Client: My target is 60S ribosomal protein L38, a eukaryotic protein with this sequence: MPKQIHEIKDFLLTARRKDARSVRIKRAKGAVKFKVRCSRYLYTLCVHDADKANKLKQSLPPGLSVQEI

The starting binder is an antibody Fv: VH: EVQLVESGGGLVQPGRSLTLSCGASGFTFSSYIMHWVRQAPGKGLEWVSGINSDGSTTGYADSVKGRFIISRDNAKNSLYLHMRSLTAEDTALYYCAKAVGAYFAPQGPMDYWGQGTLVTVSS VL: QSVLTQPPSVSAAPGQKVAISCSGSTSNILLFGVSWYQQFPGTAPKLLLYDDDKRASGIPDRFSGSKSGTSATLGITGLQTGDEAVYFCSTRDFDLNQQLFGGGTKLTVL

Predicted structure:
Amino acid sequence: MPKQIHEIKDFLLTARRKDARSVRIKRAKGAVKFKVRCSRYLYTLCVHDADKANKLKQSLPPGLSVQEI
Amino acid sequence: EVQLVESGGGLVQPGRSLTLSCGASGFTFSSYIMHWVRQAPGKGLEWVSGINSDGSTTGYADSVKGRFIISRDNAKNSLYLHMRSLTAEDTALYYCAKAVGAYFAPQGPMDYWGQGTLVTVSS
Amino acid sequence: QSVLTQPPSVSAAPGQKVAISCSGSTSNILLFGVSWYQQFPGTAPKLLLYDDDKRASGIPDRFSGSKSGTSATLGITGLQTGDEAVYFCSTRDFDLNQQLFGGGTKLTVL
């Protein structure tokens, strides 16, 4: 069941949870979607600023599987 | 045995340039993020710059942005810091440090450090 | 003035314990793993802990780390005179996009 996250820092906190397993990144027109898979939920953040999206990608915790689609 | 050996420090006049080198051995250099960290005499540690494993991403402290350039040559197991427009505030012992792992970003914890090379900027 | 704030000094007797704090913000300590370094006079820093509570290779378990909100703590138990050193915290900062160090804490063992 997907859940929406609205702030970049809240996405980073979610991605640092012990039950976070992987992150998927999808680039679309006008936005970049980040999805973190946790045990119960898939959490989604939509980032409209390309520079902020790159900064978020660079800030993801080590050890997570990161896939760009 | 991991070894990091810095070189290239010395006495320079303000406004001049200097290049520091760090030779690495005992680990797969090309797999790790590398850092420069400096320490002014009697002061604390200041992160200067970092570079990811293939050199594609770099980071800098605000105090050195636009003046310093970090680079690496993975074929030579060497890390470099090109310093321009030096001021007295750049006087410090400069450490080369190896990160614990590889990230997308050029930051992270530093498990091995060299002994440092001293840069003195003075008239 | 460091973005990460540490007390300038702490002291305790041999065999006792101390805690060294590192205060930051929602842009750094809250978001990223904290590392701790030990530095003896005239030597390079040595990594003690990373990712808040993971000990580096060869570090005894009397060194421990914890984090609560925007504050991190290095704990040292069974103090020895050989623990007398300066201790630095470090973490990443999201807003600055940089690695930060605290100002350092001098531990005196009396």
């Amino acid at each position: 069941m997907p859940k929406q996250i609205h702030e970049i820092k809240d996405f980073l906190l979610t991605a640092r949870r012990k039950d976070a397993r992987s992150v998927r990144i999808k680039r679309a027109k006008g936005a970049v979607k980040f999805k973190v898979r946790c045990s119960r939920y898939l959490y989604t953040l939509c980032v409209h600023d390309a520079d902020k999206a790159n900064k978020l990608k660079q800030s993801l915790p080590p050890g997570l599987s990161v896939q760009e689609i | 045995e991991v070894q990091l050996v810095e070189s290239g420090g010395g006495l320079v006049q303000p406004g001049r340039s200097l290049t520091l080198s760090c030779g690495a051995s005992g680990f797969t250099f090309s797999s790790y993020i590398m850092h420069w960290v400096r320490q002014a005499p009697g002061k604390g540690l200041e992160w200067v710059s970092g570079i990811n494993s293939d050199g594609s991403t770099t980071g800098y402290a605000d105090s050195v942005k636009g003046r310093f350039i970090i680079s690496r040559d993975n074929a030579k197991n060497s890390l470099y810091l090109h310093m321009r427009s030096l001021t007295a505030e750049d006087t410090a012992l400069y450490y080369c440090a190896k990160a614990v792992g590889a990230y997308f970003a050029p930051q992270g914890p530093m498990d091995y450090w060299g002994q440092g090379t001293l840069v003195t900027v003075s008239s | 003035q460091s973005v990460l704030t540490q007390p300038p000094s702490v002291s305790a007797a041999p065999g006792q314990k101390v805690a060294i704090s590192c205060s930051g913000s929602t842009s750094n300590i809250l978001l990223f793993g904290v590392s701790w370094y030990q530095q003896f006079p005239g030597t390079a820093p040595k990594l003690l802990l990373y990712d808040d509570d993971k000990r580096a290779s060869g570090i005894p378990d009397r060194f421990s780390g914890s984090k609560s909100g925007t504050s991190a703590t290095l704990g040292i138990t069974g103090l020895q005179t050989g623990d007398e050193a300066v201790y630095f915290c470090s973490t990443r900062d999201f807003d600055l996009n940089q690695q930060l160090f605290g100002g350092g804490t001098k531990l005196t063992v009396l």

Where does it sit?

Consultant: Mostly against two helices, one carrying K9, L12, L13 and R16, the other K55 to S59, followed by a loop containing P62. Target residues have no prefix, while H: and L: mark the antibody's heavy and light chains, each numbered sequentially. All structures and effects here are model predictions, and real binding may differ.

Client: What do L:S27I and L:F94W do together? L:S27 in CDR-L1 grazes K9, while L:F94 in CDR-L3 lies against I8, K9, L12, K55 and S59.

Consultant: Predicted binding is weaker, and the model cannot place this mutant reliably. Tryptophan may be too large for the space between the helices, though isoleucine could also be responsible.

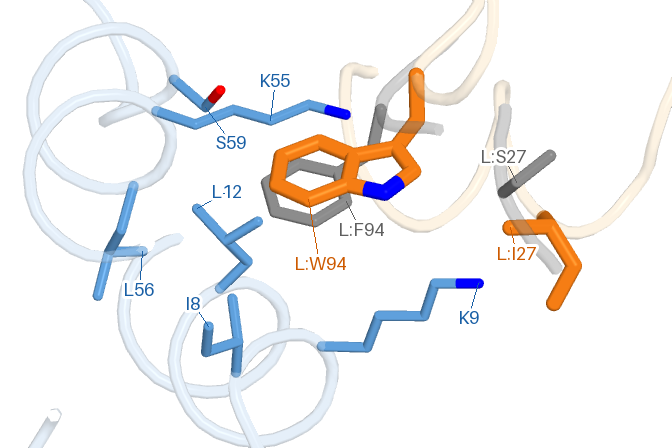
L:F94W and L:S27I near I8, K9, L12 and K55, with old side chains gray, new ones orange and target residues blue. These views use one predicted model apiece and draw its polar contacts as dashes; the text follows the consensus of the predictions, so the two can differ.

Client: What about H:A105Q with L:F32S? The CDR-H3 alanine rests on Q58, and the CDR-L1 phenylalanine on S59.

Consultant: The pair is predicted to be deleterious, and its position on the target is uncertain. Glutamine might crowd Q58, or serine might leave a gap over S59.

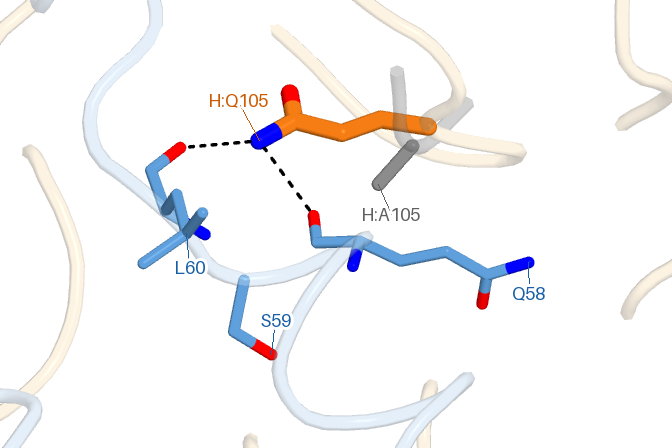
H:A105Q beside Q58, S59 and L60.

Client: L:D95 in CDR-L3 forms a salt bridge with K9 and a backbone hydrogen bond to K55. How does L:D95V fare?

Consultant: Predicted binding is weaker. The backbone bond survives and H:A105 gains one to Q58, but the salt bridge goes, as does the contact between L:L30 and L13. Losing the charge pair probably matters in this design.

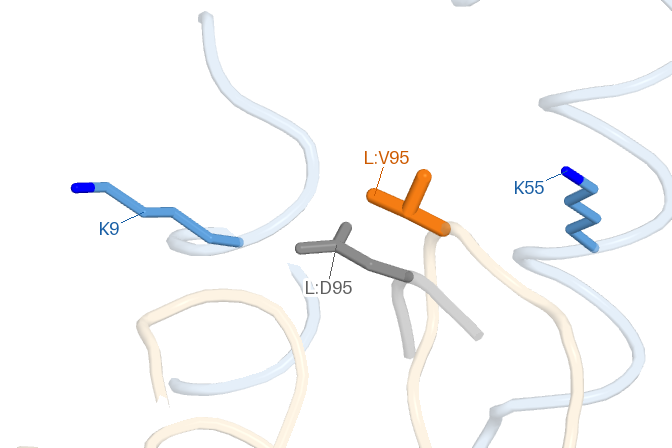
L:D95V with K9 and K55.

Client: And L:R92Q? This CDR-L3 arginine hydrogen-bonds to the backbone of Q58.

Consultant: It is predicted to be neutral, so the starting design remains the current lead. Glutamine only brushes Q58. Shedding a positive charge near a lysine-rich surface may offset the lost bond.

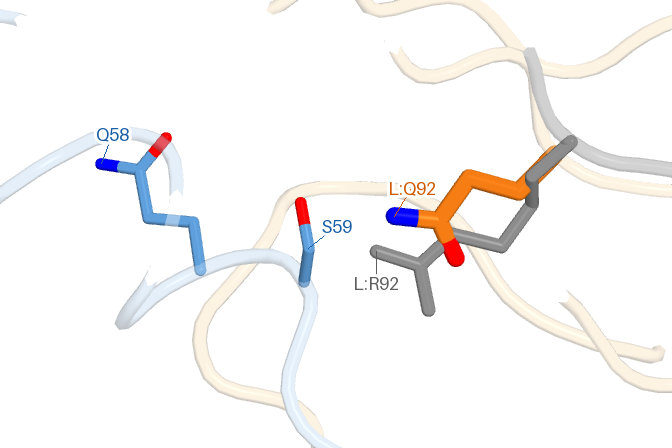
L:R92Q next to Q58 and S59.

Client: Suppose we combine L:F32H and L:D51E. L:F32 rests on S59, while L:D51 in CDR-L2 has no lasting contact with the target.

Consultant: Predicted binding is stronger, and this mutant becomes the current lead. Histidine stays against S59 and adds a hydrogen bond to it, while glutamate forms a salt bridge with R16 and touches P62. These gains seem to outweigh hydrogen bonds lost at L:L31, L:R92 and L:F94, though this comparison cannot divide the credit.

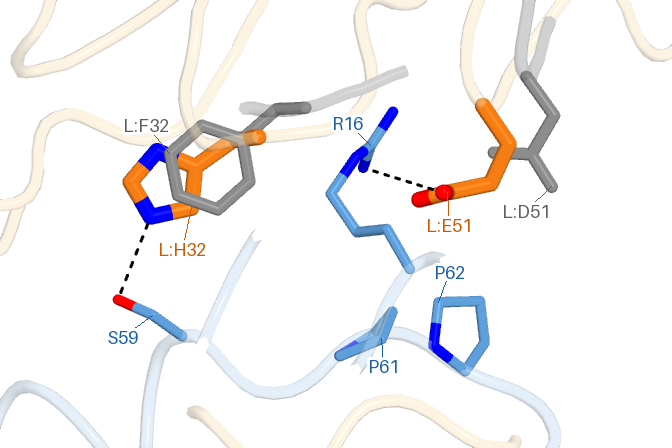
L:F32H and L:D51E with R16, S59, P61 and P62.

Client: How about H:A105K plus L:F94D? The alanine contacts Q58, and the phenylalanine now lies against I8, L12, K55 and L56.

Consultant: Predicted binding is much weaker, with no dependable placement. Aspartate would put a charge among hydrophobic side chains, and lysine adds bulk and positive charge near a basic helix. Either could do the damage.

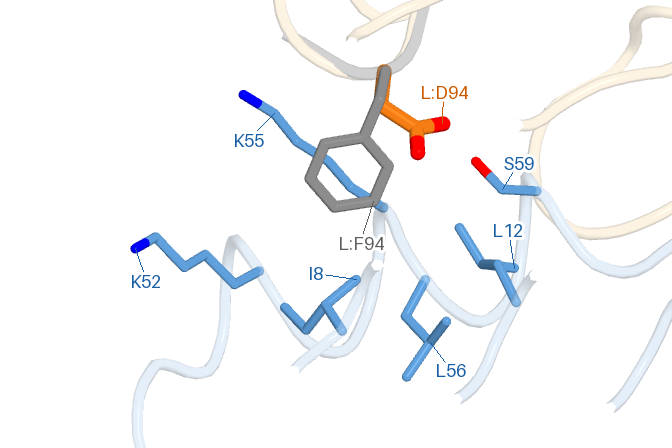
L:F94D, overlaid on the current lead's pose, among I8, L12, K55 and L56.

Client: L:L31 in CDR-L1 nestles against K9 and L12. What happens with L:L31Y?

Consultant: This substitution is predicted to be strongly deleterious, and the model no longer settles on a binding mode. A broad, rigid ring probably fits poorly where leucine meets the helix.

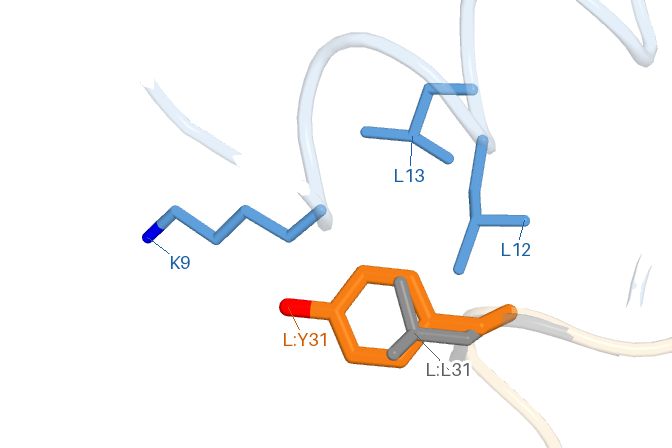
L:L31Y against K9, L12 and L13.

Client: What if L:L31Y comes with H:F104S and L:N97R? Besides the leucine's contacts, H:F104 in CDR-H3 covers K57 and V66, and L:N97 in CDR-L3 touches K55 and hydrogen-bonds to Q58.

Consultant: Again predicted binding is far weaker and the placement uncertain. Tyrosine alone already has that effect, so we learn little about the other two, except that they do not rescue it.

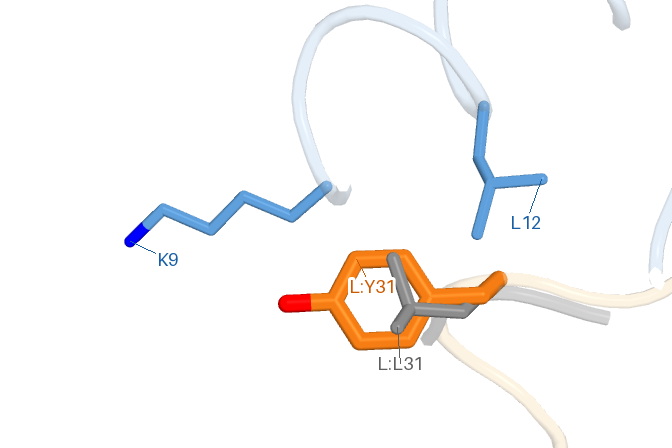
L:L31Y beside K9 and L12.

Client: L:E51 pairs with R16 and touches P62. What does the reversion L:E51D do?

Consultant: It weakens predicted binding. Aspartate keeps the P62 contact but loses the salt bridge. The charge is the same, so glutamate's extra methylene probably supplies the reach to R16.

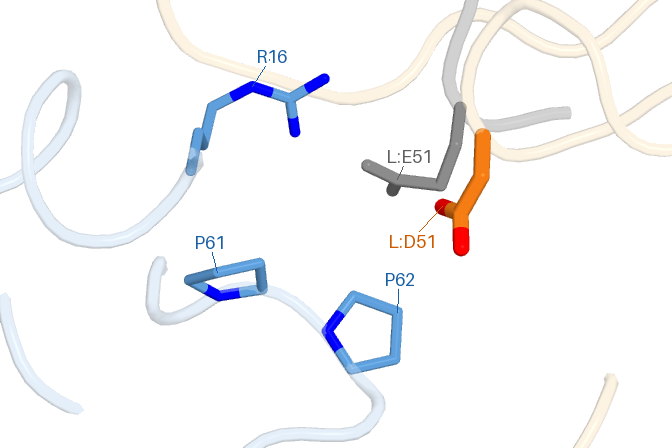
L:E51D with R16, P61 and P62.

Client: Consider L:R92L with L:F94Q. The arginine now touches Q58 and hydrogen-bonds to S59 and the K55 backbone, while the phenylalanine contacts I8, L12, K55 and L56.

Consultant: The combination is predicted to be highly deleterious, leaving no trustworthy picture of the complex. Leucine cannot make those side-chain hydrogen bonds, and glutamine is a poor substitute for a hydrophobic ring. Both may contribute.

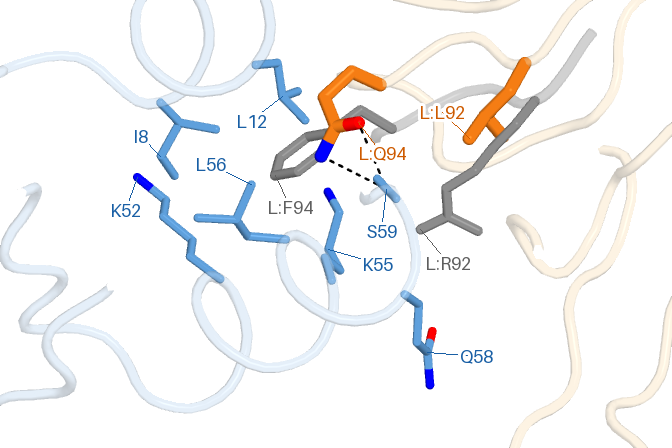
L:F94Q and L:R92L amid I8, L12, K55, L56, Q58 and S59.

Client: What of H:F104W, H:Q107D and L:H32L? H:F104 lies on K57 and V66, H:Q107 in CDR-H3 has no persistent contact, and L:H32 hydrogen-bonds to S59.

Consultant: Predicted binding is weaker. Tryptophan contacts P62 instead, aspartate finds no partner, and leucine touches S59 without bonding to it. L:D95 regains its salt bridge with K9, but H:Y103 leaves P62, and H:A105 and L:R92 stop packing against Q58. A shifted CDR-H3 and the missing S59 bond are both plausible causes.

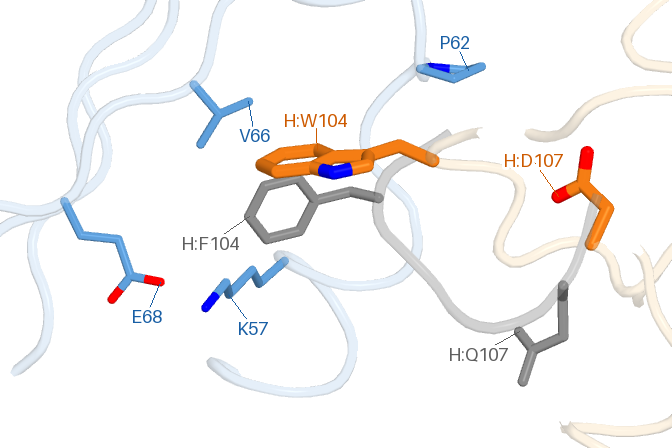
H:F104W and H:Q107D with K57, P62, V66 and E68.

Client: In the current lead, L:D95 just makes a backbone hydrogen bond to K55. How does L:D95K compare?

Consultant: Predicted binding is essentially unchanged, and the substitution is not kept. Lysine makes only glancing contact with K55. Unlike in the starting design, there is no K9 salt bridge to lose, which may explain the tolerance.

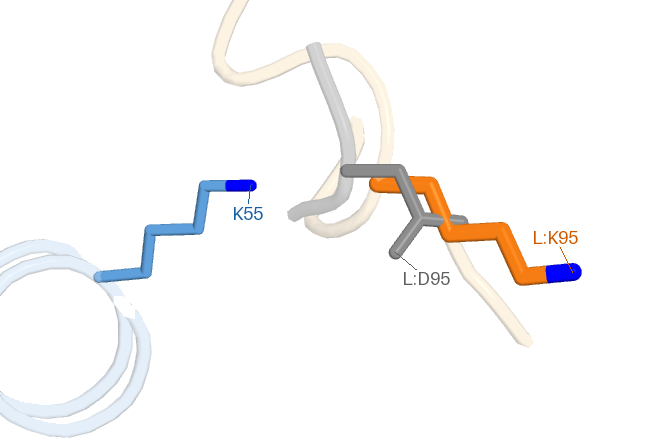
L:D95K near K55.

Client: And L:L31M, replacing the leucine against K9 and L12?

Consultant: That is predicted to be beneficial, and it joins the current lead. Methionine touches the same residues, so the contacts do not explain the gain. Its flexible, unbranched chain may follow the helix surface better than leucine or tyrosine.

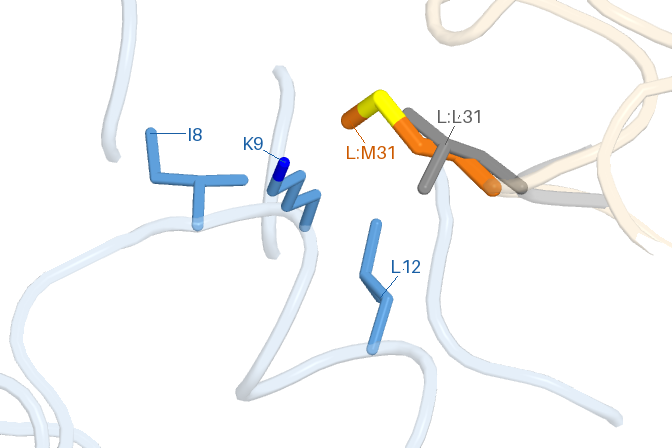
L:L31M alongside I8, K9 and L12.

Client: What happens with H:A105P and L:F94N? The alanine still meets Q58, and the phenylalanine meets I8, K55 and L56.

Consultant: Predicted binding is much weaker, and the model cannot say where the antibody sits. Asparagine gives up the ring's hydrophobic surface, while proline could distort CDR-H3. Their effects cannot be separated.

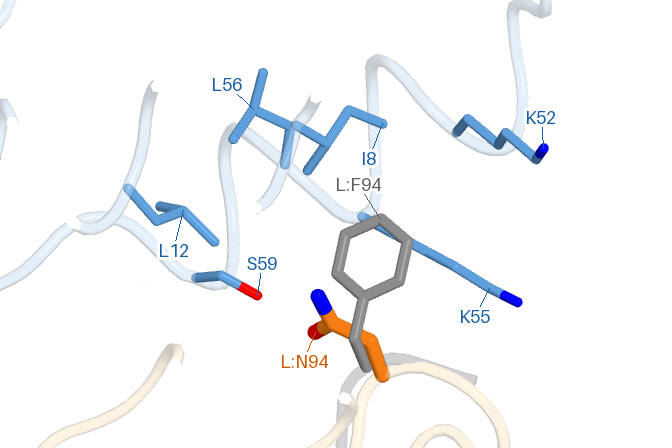
L:F94N, superimposed on the current lead's pose, with I8, L12, K55 and L56.

Client: How do H:A105G, H:Q107Y and L:R92Q behave together? H:A105 touches Q58, H:Q107 has no stable partner, and L:R92 engages K55, Q58 and S59.

Consultant: They give stronger predicted binding, and all three enter the current lead. Glutamine hydrogen-bonds to S59 and the Q58 backbone, while glycine and tyrosine only skim Q58. L:M31 and L:F94 gain backbone hydrogen bonds to R16 and K55, respectively. R16 loses a salt bridge with L:D52 but also an unfavorable neighbor in L:K67, and L:F94 leaves L56. The interface may simply seat better. Since L:R92Q alone is neutral in the starting design, no single substitution can claim the gain.

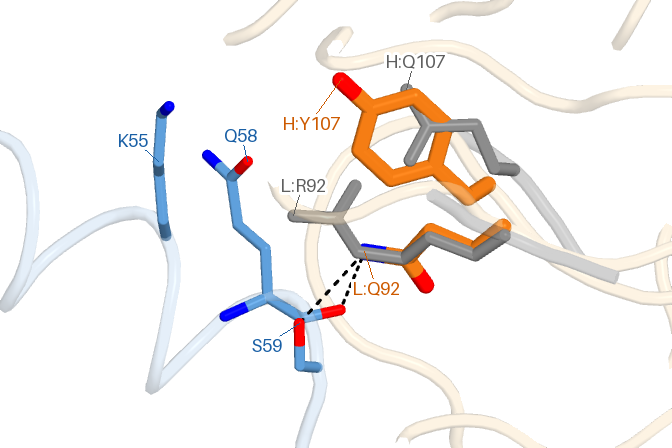
L:R92Q and H:Q107Y around K55, Q58 and S59.

Client: What about H:F104L with L:L30I? H:F104 covers K57, L60 and V66, and L:L30 in CDR-L1 grazes L13.

Consultant: The pair is predicted to be neutral and is not carried forward. The new leucine holds K57 and V66 but misses L60, while isoleucine contacts K9. CDR-L3 picks up contacts with K55 and L56, so small gains and losses may cancel.

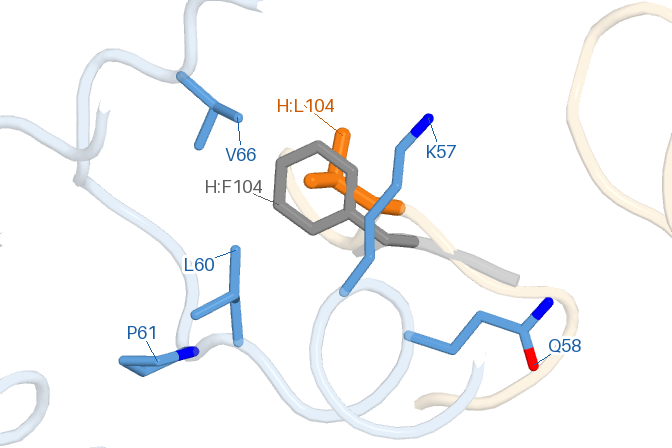
H:F104L with K57, Q58, L60, P61 and V66.

Client: Which design comes out best overall?

Consultant: The one carrying H:A105G, H:Q107Y, L:L31M, L:F32H, L:D51E and L:R92Q. Its predicted binding is much stronger than that of the starting design, and its interface is modelled with confidence.

Its sequence is: VH: EVQLVESGGGLVQPGRSLTLSCGASGFTFSSYIMHWVRQAPGKGLEWVSGINSDGSTTGYADSVKGRFIISRDNAKNSLYLHMRSLTAEDTALYYCAKAVGAYFGPYGPMDYWGQGTLVTVSS VL: QSVLTQPPSVSAAPGQKVAISCSGSTSNILMHGVSWYQQFPGTAPKLLLYEDDKRASGIPDRFSGSKSGTSATLGITGLQTGDEAVYFCSTQDFDLNQQLFGGGTKLTVL

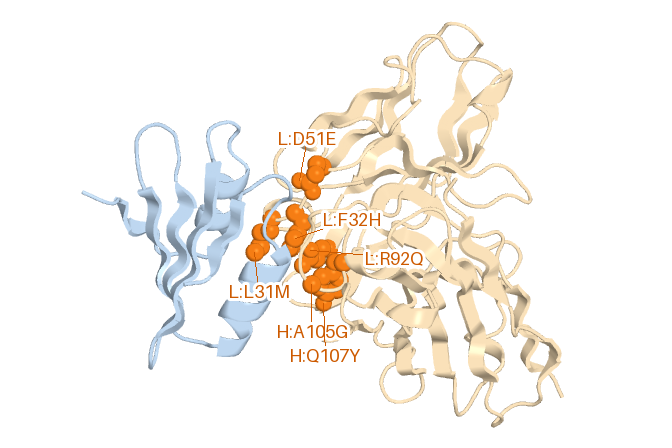
The whole final complex, with the target pale blue, the binder pale orange and side chains that differ from the start as orange spheres.

Client: So what does this target want from a binder?

Consultant: The predictions favor hydrophobic contacts supported by well-placed polar groups. The clearest preferences, each seen in single substitutions, are flexible methionine at L:31 against K9 and L12, and glutamate at L:51, long enough to pair with R16.

They also favor phenylalanine at L:94, between I8 and K55. Every mutant replacing it has weaker predicted binding, although each carries a second substitution. Around Q58 and S59, the best design uses hydrogen-bonding side chains, histidine at L:32 and glutamine at L:92, with little bulk at H:105. H:A102 and H:Y103 cover P62, and H:104 appears to suit phenylalanine or leucine against K57 and V66.

The predictions argue against tyrosine at L:31 and aspartate at L:51 and, less certainly, against polar or larger residues at L:94 and nonpolar ones at L:32 or L:92. Although the site is basic, a negative charge seems to help only where it reaches a partner.